# Nanobody replacements at the surface of a YgiT-type zinc finger protein

Target, a YgiT-type zinc finger protein from Gemmatimonadota: MADEREDRLVQSLVTYSVEYGGQIVFVENVPARVDPETGERFYSPETVEQIQSIVWSGRQPDRMAQTPVFQFAA

Starting nanobody (VHH): QVQLQESGGGLVQPGGSLRLSCAASGFTPFIQIVGWFRQAPGKEREFVAASDLKSGITNYADSVKGRFTISTDNAKNTVYLQMNSLNSGDTAVYYCAAGIDTEGGFRSPRGYVYWGQGTQVTVSS

The predicted pose of the binder on its target:
Amino acid sequence: MADEREDRLVQSLVTYSVEYGGQIVFVENVPARVDPETGERFYSPETVEQIQSIVWSGRQPDRMAQTPVFQFAA
Amino acid sequence: QVQLQESGGGLVQPGGSLRLSCAASGFTPFIQIVGWFRQAPGKEREFVAASDLKSGITNYADSVKGRFTISTDNAKNTVYLQMNSLNSGDTAVYYCAAGIDTEGGFRSPRGYVYWGQGTQVTVSS
Repeated sequence: MADEREDRLVQSLVTYSVEYGGQIVFVENVPARVDPETGERFYSPETVEQIQSIVWSGRQPDRMAQTPVFQFAA
Repeated sequence: QVQLQESGGGLVQPGGSLRLSCAASGFTPFIQIVGWFRQAPGKEREFVAASDLKSGITNYADSVKGRFTISTDNAKNTVYLQMNSLNSGDTAVYYCAAGIDTEGGFRSPRGYVYWGQGTQVTVSS
């Protein structure tokens, strides 16, 4: 069962996002295996630890992003 | 270092109900999806239910749809599984799981990075 799905997974670089410290934080170029039919992503245990280490480290980000924010209005 | 602990398992009669709880401790802000899996003796671990914590959208295995309800209490860092109309096919060890990406494969155990130790549910007449 799992081996059949694993055969179609493609190694890719993805952008991970998470809400942390009241902000949306991005980690770019994260290695993942991706199901090209569903878009589902699978990370190795090592990659998971690296994502968490990067976000939790308190280091300065490589850049800041801005995003528009809208209020829902009638 | 997230720790998950299930509780609420036990012995129940067919047609009965049980509510499982999964308490999360440690640094939980990275958790974006939660799920329940189960494993009967001699079988592989199978998907039961999942909740996307960002959107609130839930998903269920066909075998439990309409009988089981996943829910969360963010103030308590707890996820629940309400199980109604239980039958012998529901006998299994139930595992709580958590993942760090809402776009991960939520029906596969590989989409989850943290796991509880499991709680036994036994349905017997």

The target site comprises two strands, Y16–Y20 and G39–F42, a helix spanning P45–W56, and nearby loops. The binder's CDR1 lies against the first strand and the end of the helix, while CDR3 reaches both strands and target V48 and Q52. Numbering is sequential along each chain and follows no antibody scheme.

All structures and effects on binding come from computation, not experiment. Each mutant is built on and compared with the best design so far, called the reference.

## P29N

Binder P29, in CDR1, rests against target Y20. Asparagine leaves predicted binding essentially unchanged and is not kept. It also touches Y20, suggesting that this contact does not require the proline ring.

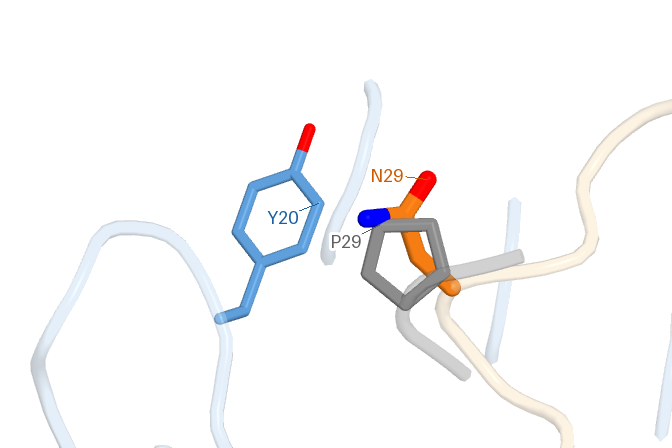
P29N beside target Y20, with the old side chain in gray, the new one in orange and the target in blue. These views use one predicted model apiece and draw its polar contacts as dashes; a bond that most other predictions lack is treated as absent in the text.

## G104D

Binder G104, in CDR3, only grazes target E40 and R41. Aspartate is predicted to impair binding, and the mutant cannot be placed reliably on the target. Repulsion from E40 is one possible cause.

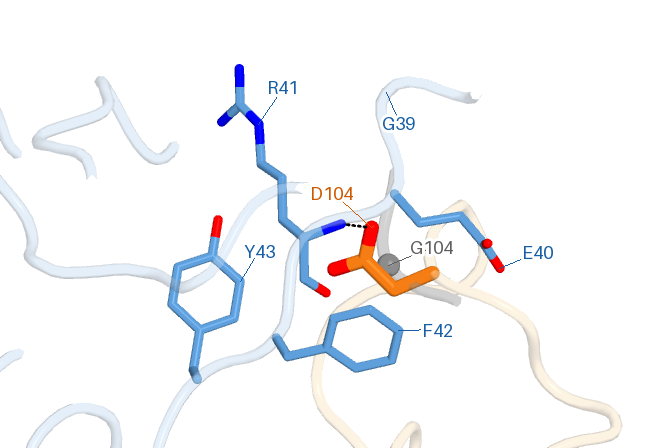
G104D with target residues G39 through Y43.

## F30D+D101V

Binder F30 nestles among target Y20, Q52, V55 and W56. Binder D101 touches target Y16, hydrogen-bonds to Y43 and forms a salt bridge with R41. The double mutant is inferior by the score and has no dependable binding geometry. Putting a charge in a largely hydrophobic patch and removing a salt bridge could each be costly, but their effects cannot be separated.

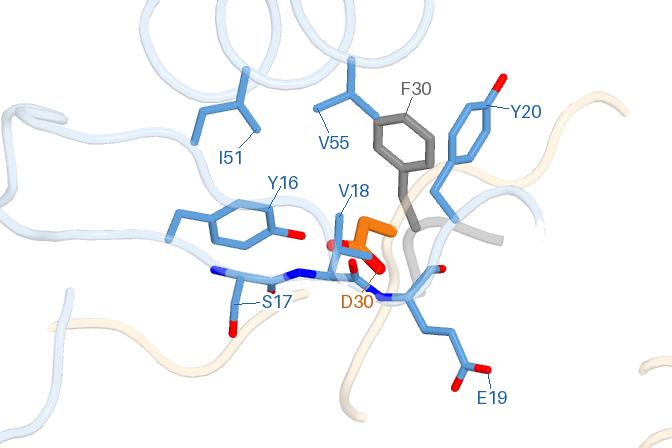
F30D, with the mutant laid onto the earlier design's pose, near target Y16–Y20, I51 and V55.

## G104V

Valine replaces binder G104, the glycine skimming target E40 and R41. This is predicted to improve binding, and the mutant becomes the reference. V104 lies against target Y43, binder G105 gains a backbone hydrogen bond with target R41, and binder S108 meets target F42. The closer fit of CDR3 apparently outweighs losing binder E103's salt bridge to R41 and binder Q32's contact with target V18.

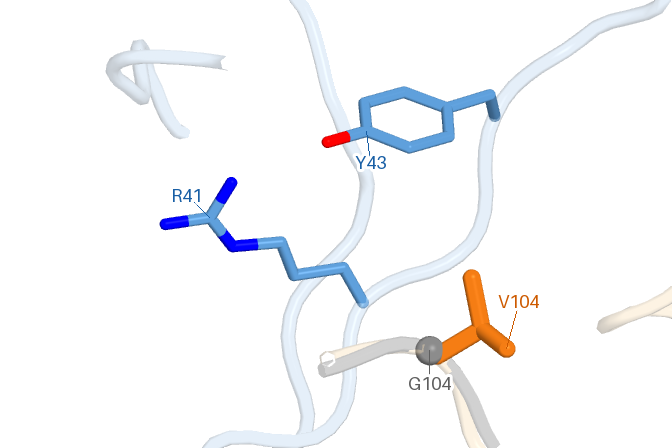
G104V with target R41 and Y43.

## F27Y

Binder F27, in CDR1, leans on target W56, and tyrosine adds a hydroxyl to its ring. The score hardly moves, so the reference stands. Y27 has no persistent contact, while binder P29 picks up target Y20 and W56, which may compensate.

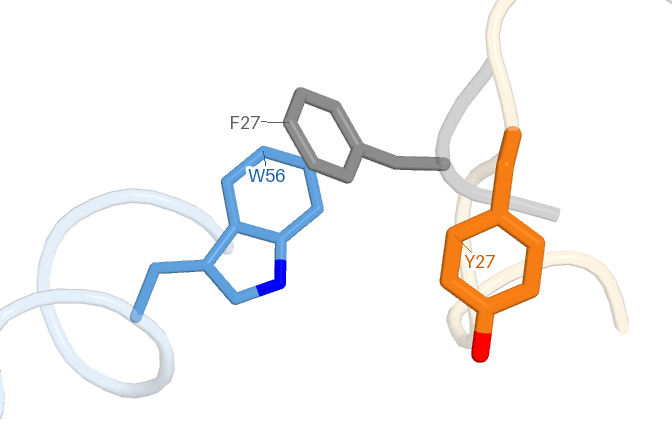
F27Y beside target W56.

## E103K

Binder E103, in CDR3, lies along target R41, and their backbones share a hydrogen bond. Lysine reverses its charge. The mutant is superior by the score and is carried forward. K103 keeps both interactions despite bringing a positive charge near R41, and binder F30 gains contact with target V18. The local contacts do not explain the gain, though lysine may suit the target's overall acidity.

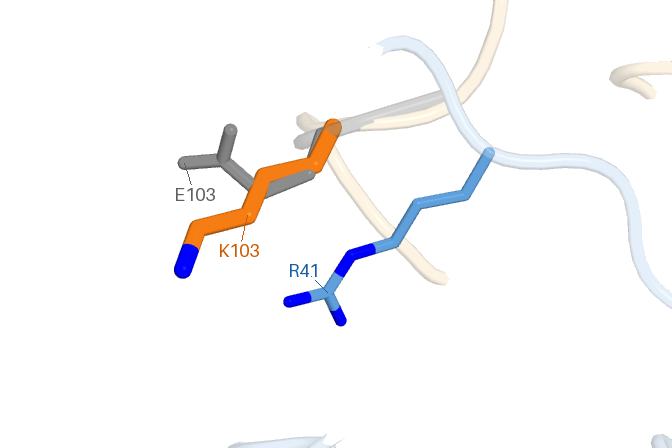
E103K alongside target R41.

## G99A

Binder G99, early in CDR3, has no lasting contact with the target. Alanine is neutral by the score and is not adopted. Its added methyl group finds no target partner.

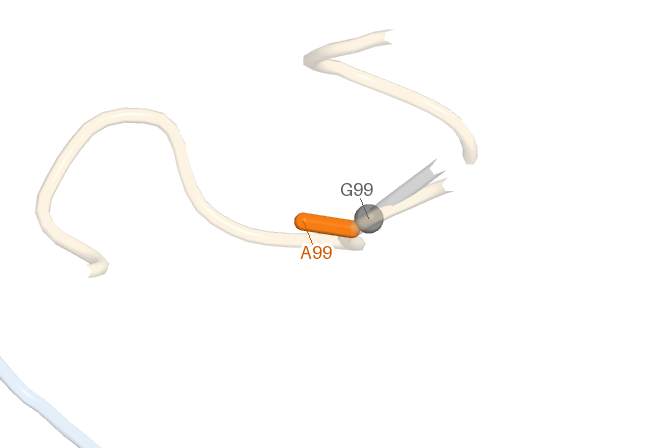
G99A, with no target residue close enough to draw.

## V104L

Leucine lengthens binder V104, which sits against target Y43. The replacement is predicted to impair binding. L104 still touches Y43, so the contacts offer no clear explanation. Valine's compact, beta-branched shape may fit this loop better.

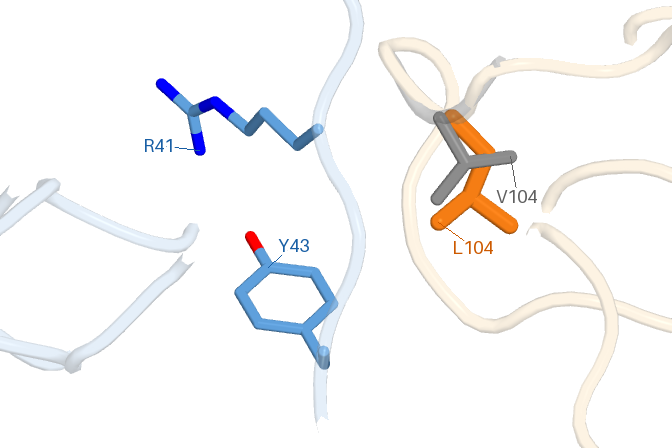
V104L with target R41 and Y43.

## K103A

Alanine shortens binder K103, which runs beside target R41 and bonds to its backbone. By the score, this mutant is inferior. A103 retains the bond and the contact while removing the like charge. Since lysine outperforms both alanine and glutamate, its positive charge or long aliphatic stem probably contributes.

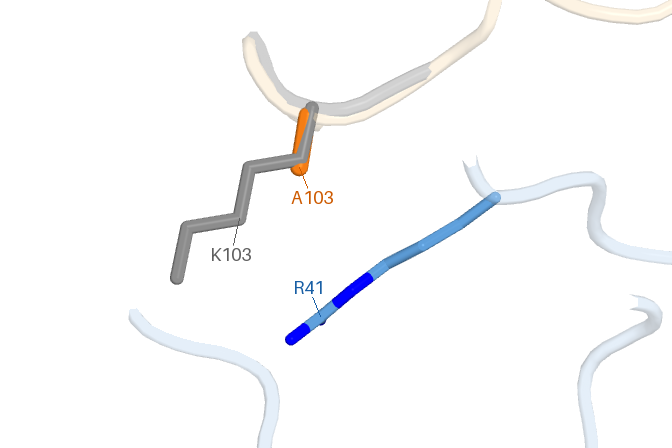
K103A alongside target R41.

## F27M+R110Y

In the current reference, binder F27 has no steady partner, while binder R110, in CDR3, touches target F42 and forms a salt bridge with E6. Together the replacements are predicted to improve binding, and both enter the reference. M27 reaches target W56, and Y110 stays on F42 without the salt bridge. Flexible methionine against tryptophan and tyrosine against phenylalanine are both plausible gains, but neither can be credited alone.

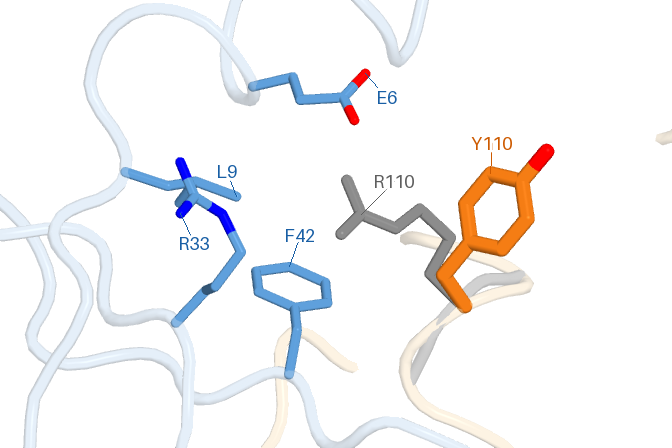
R110Y with target E6, L9, R33 and F42.

## T102I

Binder T102 lies between interface residues of CDR3 without consistently touching the target itself. Isoleucine proves inferior by the score. It makes no steady contact either, so the cause is unclear, although exposing a larger hydrophobic group may be unfavorable.

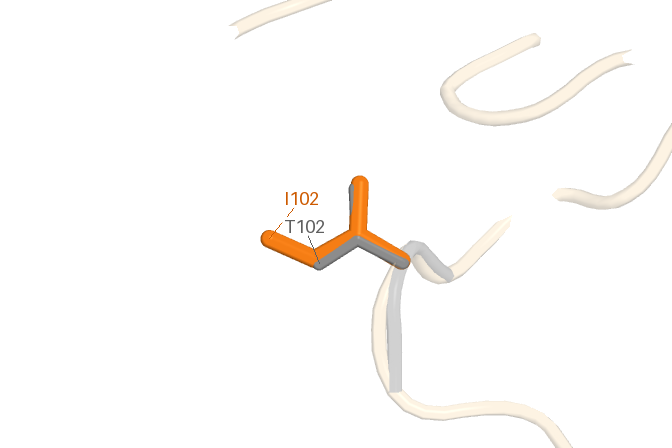
T102I, with no target residue within drawing distance.

## G105R

Arginine replaces binder G105, whose backbone hydrogen-bonds to that of target R41. Predicted binding is impaired. R105 contacts target E40 and F42, but the backbone bond disappears, as do the contacts of binder V104 with target Y43 and binder S108 with F42. The side chain seems to push the loop out of its close fit.

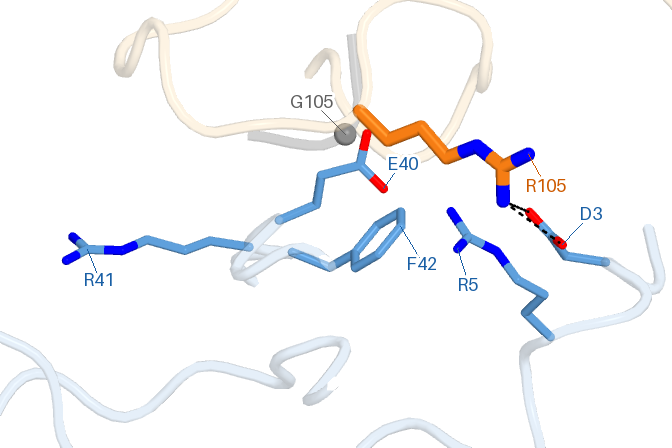
G105R among target D3, R5, E40, R41 and F42.

## F30L

The ring of binder F30 now touches target Y20, Q52 and V55. Leucine, also hydrophobic but smaller, is predicted to impair binding severely. No reliable pose emerges, which suggests that this patch between strand and helix needs the size or flat face of an aromatic ring.

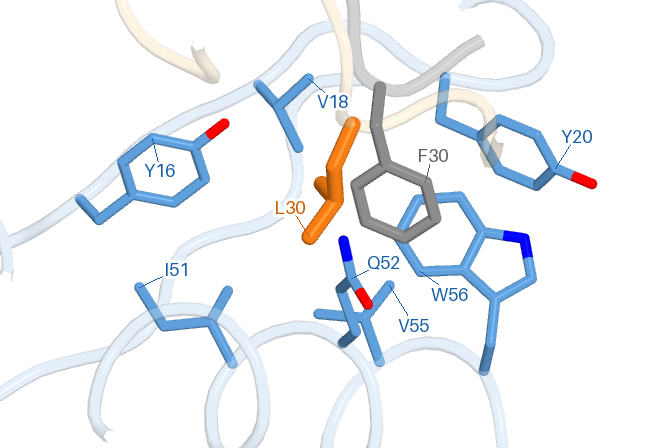
F30L with surrounding target residues, including Y20, Q52, V55 and W56.

## I100L

Binder I100, in CDR3, fits against target Y16, V48 and I51, and its backbone hydrogen-bonds to Y16. Its isomer leucine is far inferior by the score, and the mutant's placement is uncertain. With size and hydrophobicity nearly unchanged, the position of the side-chain branch is the likely issue.

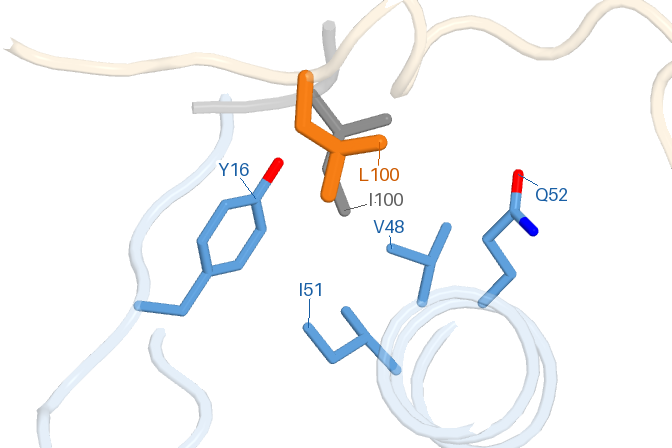
I100L with target Y16, V48, I51 and Q52.

## I100L+V113I

This mutant pairs the same replacement of binder I100 with an enlargement of binder V113, both of which touch target V48. The combination is predicted to impair binding greatly, again without a trustworthy pose. Extra bulk at 113 evidently does not rescue leucine at 100.

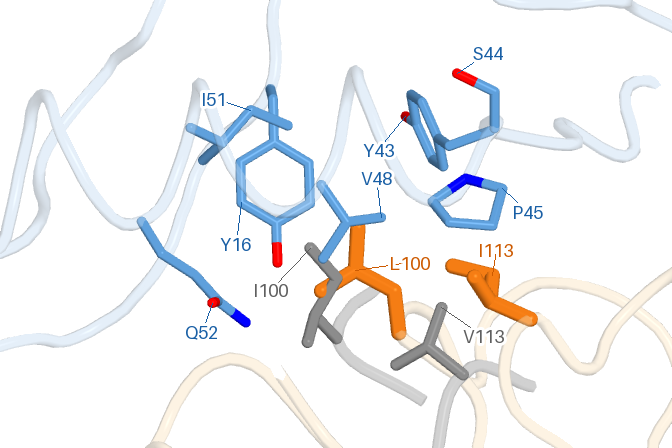
I100L+V113I near target Y16, P45, V48 and I51.

## D52N+G99A

Neither binder D52, in CDR2, nor binder G99 holds a steady contact with the target. The double mutant is superior by the score and becomes the reference. The new residues also lack direct partners, but binder V113 gains target P45, and binder Y114 settles against target V48 and Q52. Binder Q32 loses its hydrogen bond to target Y16.

The effect appears indirect. G99A alone is neutral on an earlier reference, which hints at a role for D52N or the combination, but D52N is not tested separately.

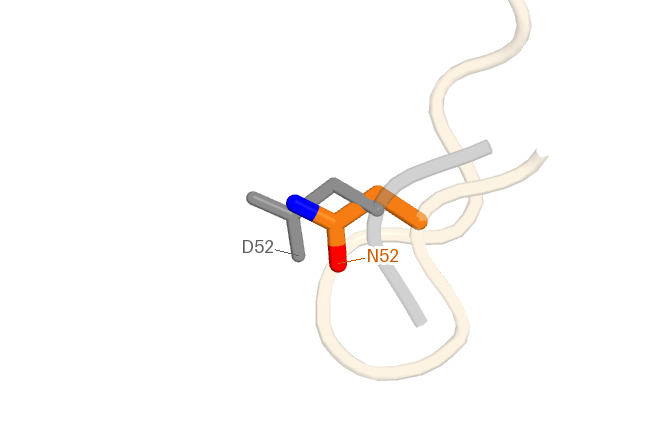
D52N, with no target residue near enough to show.

## G105N

Asparagine adds a small polar side chain at binder G105, the backbone partner of target R41. A large impairment of binding is predicted. N105 touches and hydrogen-bonds to target E40 instead, while binder I100, V104 and S108 lose target I51, Y43 and F42, respectively. As with arginine, the likely problem is that the loop's fit depends on glycine's small size or backbone freedom.

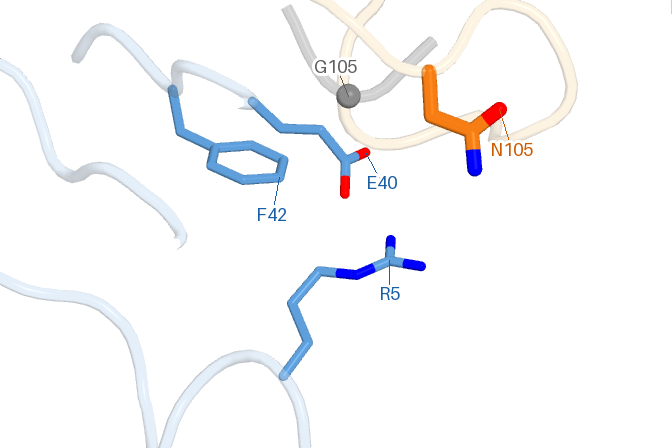
G105N with target R5, E40 and F42.

## I100Q+V113H

Binder I100 contacts target Y16, V48 and I51, and binder V113 contacts target P45 and V48. With glutamine and histidine in their places, the mutant is far inferior by the score and cannot be positioned with confidence. Polar groups probably suit this nonpolar surface poorly, and the leucine result suggests that losing isoleucine's shape could be enough.

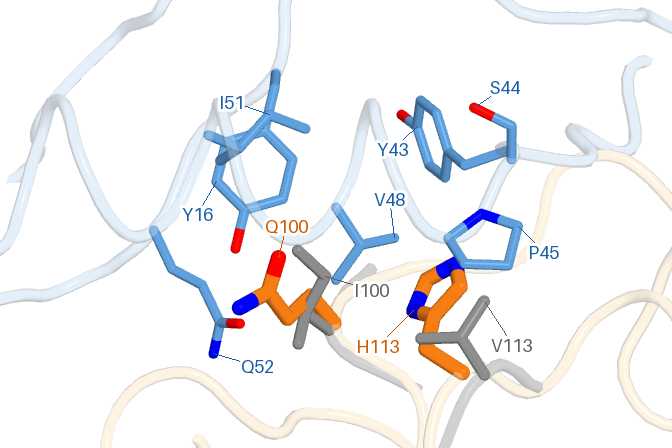
I100Q+V113H, laid onto the earlier design's pose, near target Y16, P45, V48 and I51.

## T102G

Glycine removes the side chain of binder T102, which has no regular target partner. Predicted binding stays about level, and threonine is retained. G102 makes no steady contact, and binder Q1 loses a hydrogen bond to target E49. The threonine side chain appears dispensable, even though isoleucine is disfavored here.

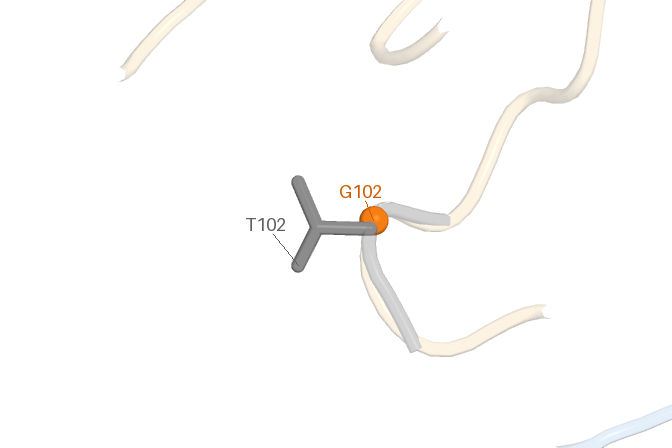
T102G, with no target residue close enough to appear.

## The final design

The best design carries F27M+D52N+G99A+E103K+G104V+R110Y. It is far superior to the start by the score, and its interface is modelled with confidence.

Final sequence: QVQLQESGGGLVQPGGSLRLSCAASGMTPFIQIVGWFRQAPGKEREFVAASNLKSGITNYADSVKGRFTISTDNAKNTVYLQMNSLNSGDTAVYYCAAAIDTKVGFRSPYGYVYWGQGTQVTVSS

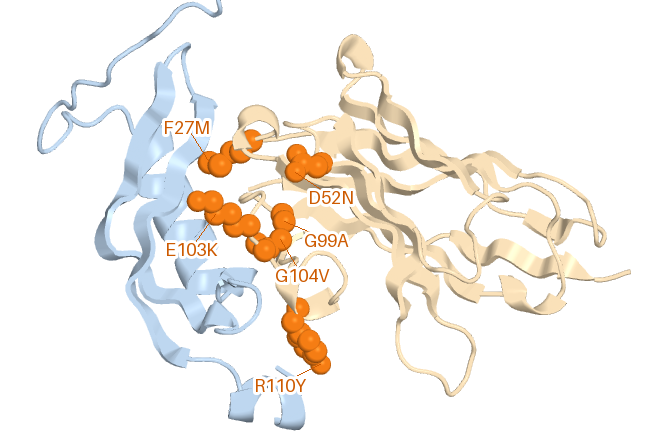
The whole final complex, with the target in pale blue, the binder in pale orange and side chains that differ from the start as orange spheres.

## What this target wants from a binder

The predictions favor two precisely shaped hydrophobic anchors: phenylalanine at binder position 30, between target V18, Y20 and the helix, and isoleucine at binder position 100, against target Y16, V48 and I51. Binder V113 and Y114 extend the coverage of the helix.

Along target R41–Y43, they favor a closely fitted CDR3 with lysine at 103, a compact valine at 104 and glycine at 105. Positions 103 and 105 bond to the target backbone, while binder D101 supplies a salt bridge to target R41 and a hydrogen bond to Y43. Binder M27 with Y110, and N52 with A99, are supported only as pairs.

In the binder, the predictions argue against leucine at 30, 100 or 104, polar replacements of the anchors, aspartate at 104, isoleucine at 102 and added side chains at 105. Shape and backbone fit appear to be better guides here than pairing each target charge with its opposite.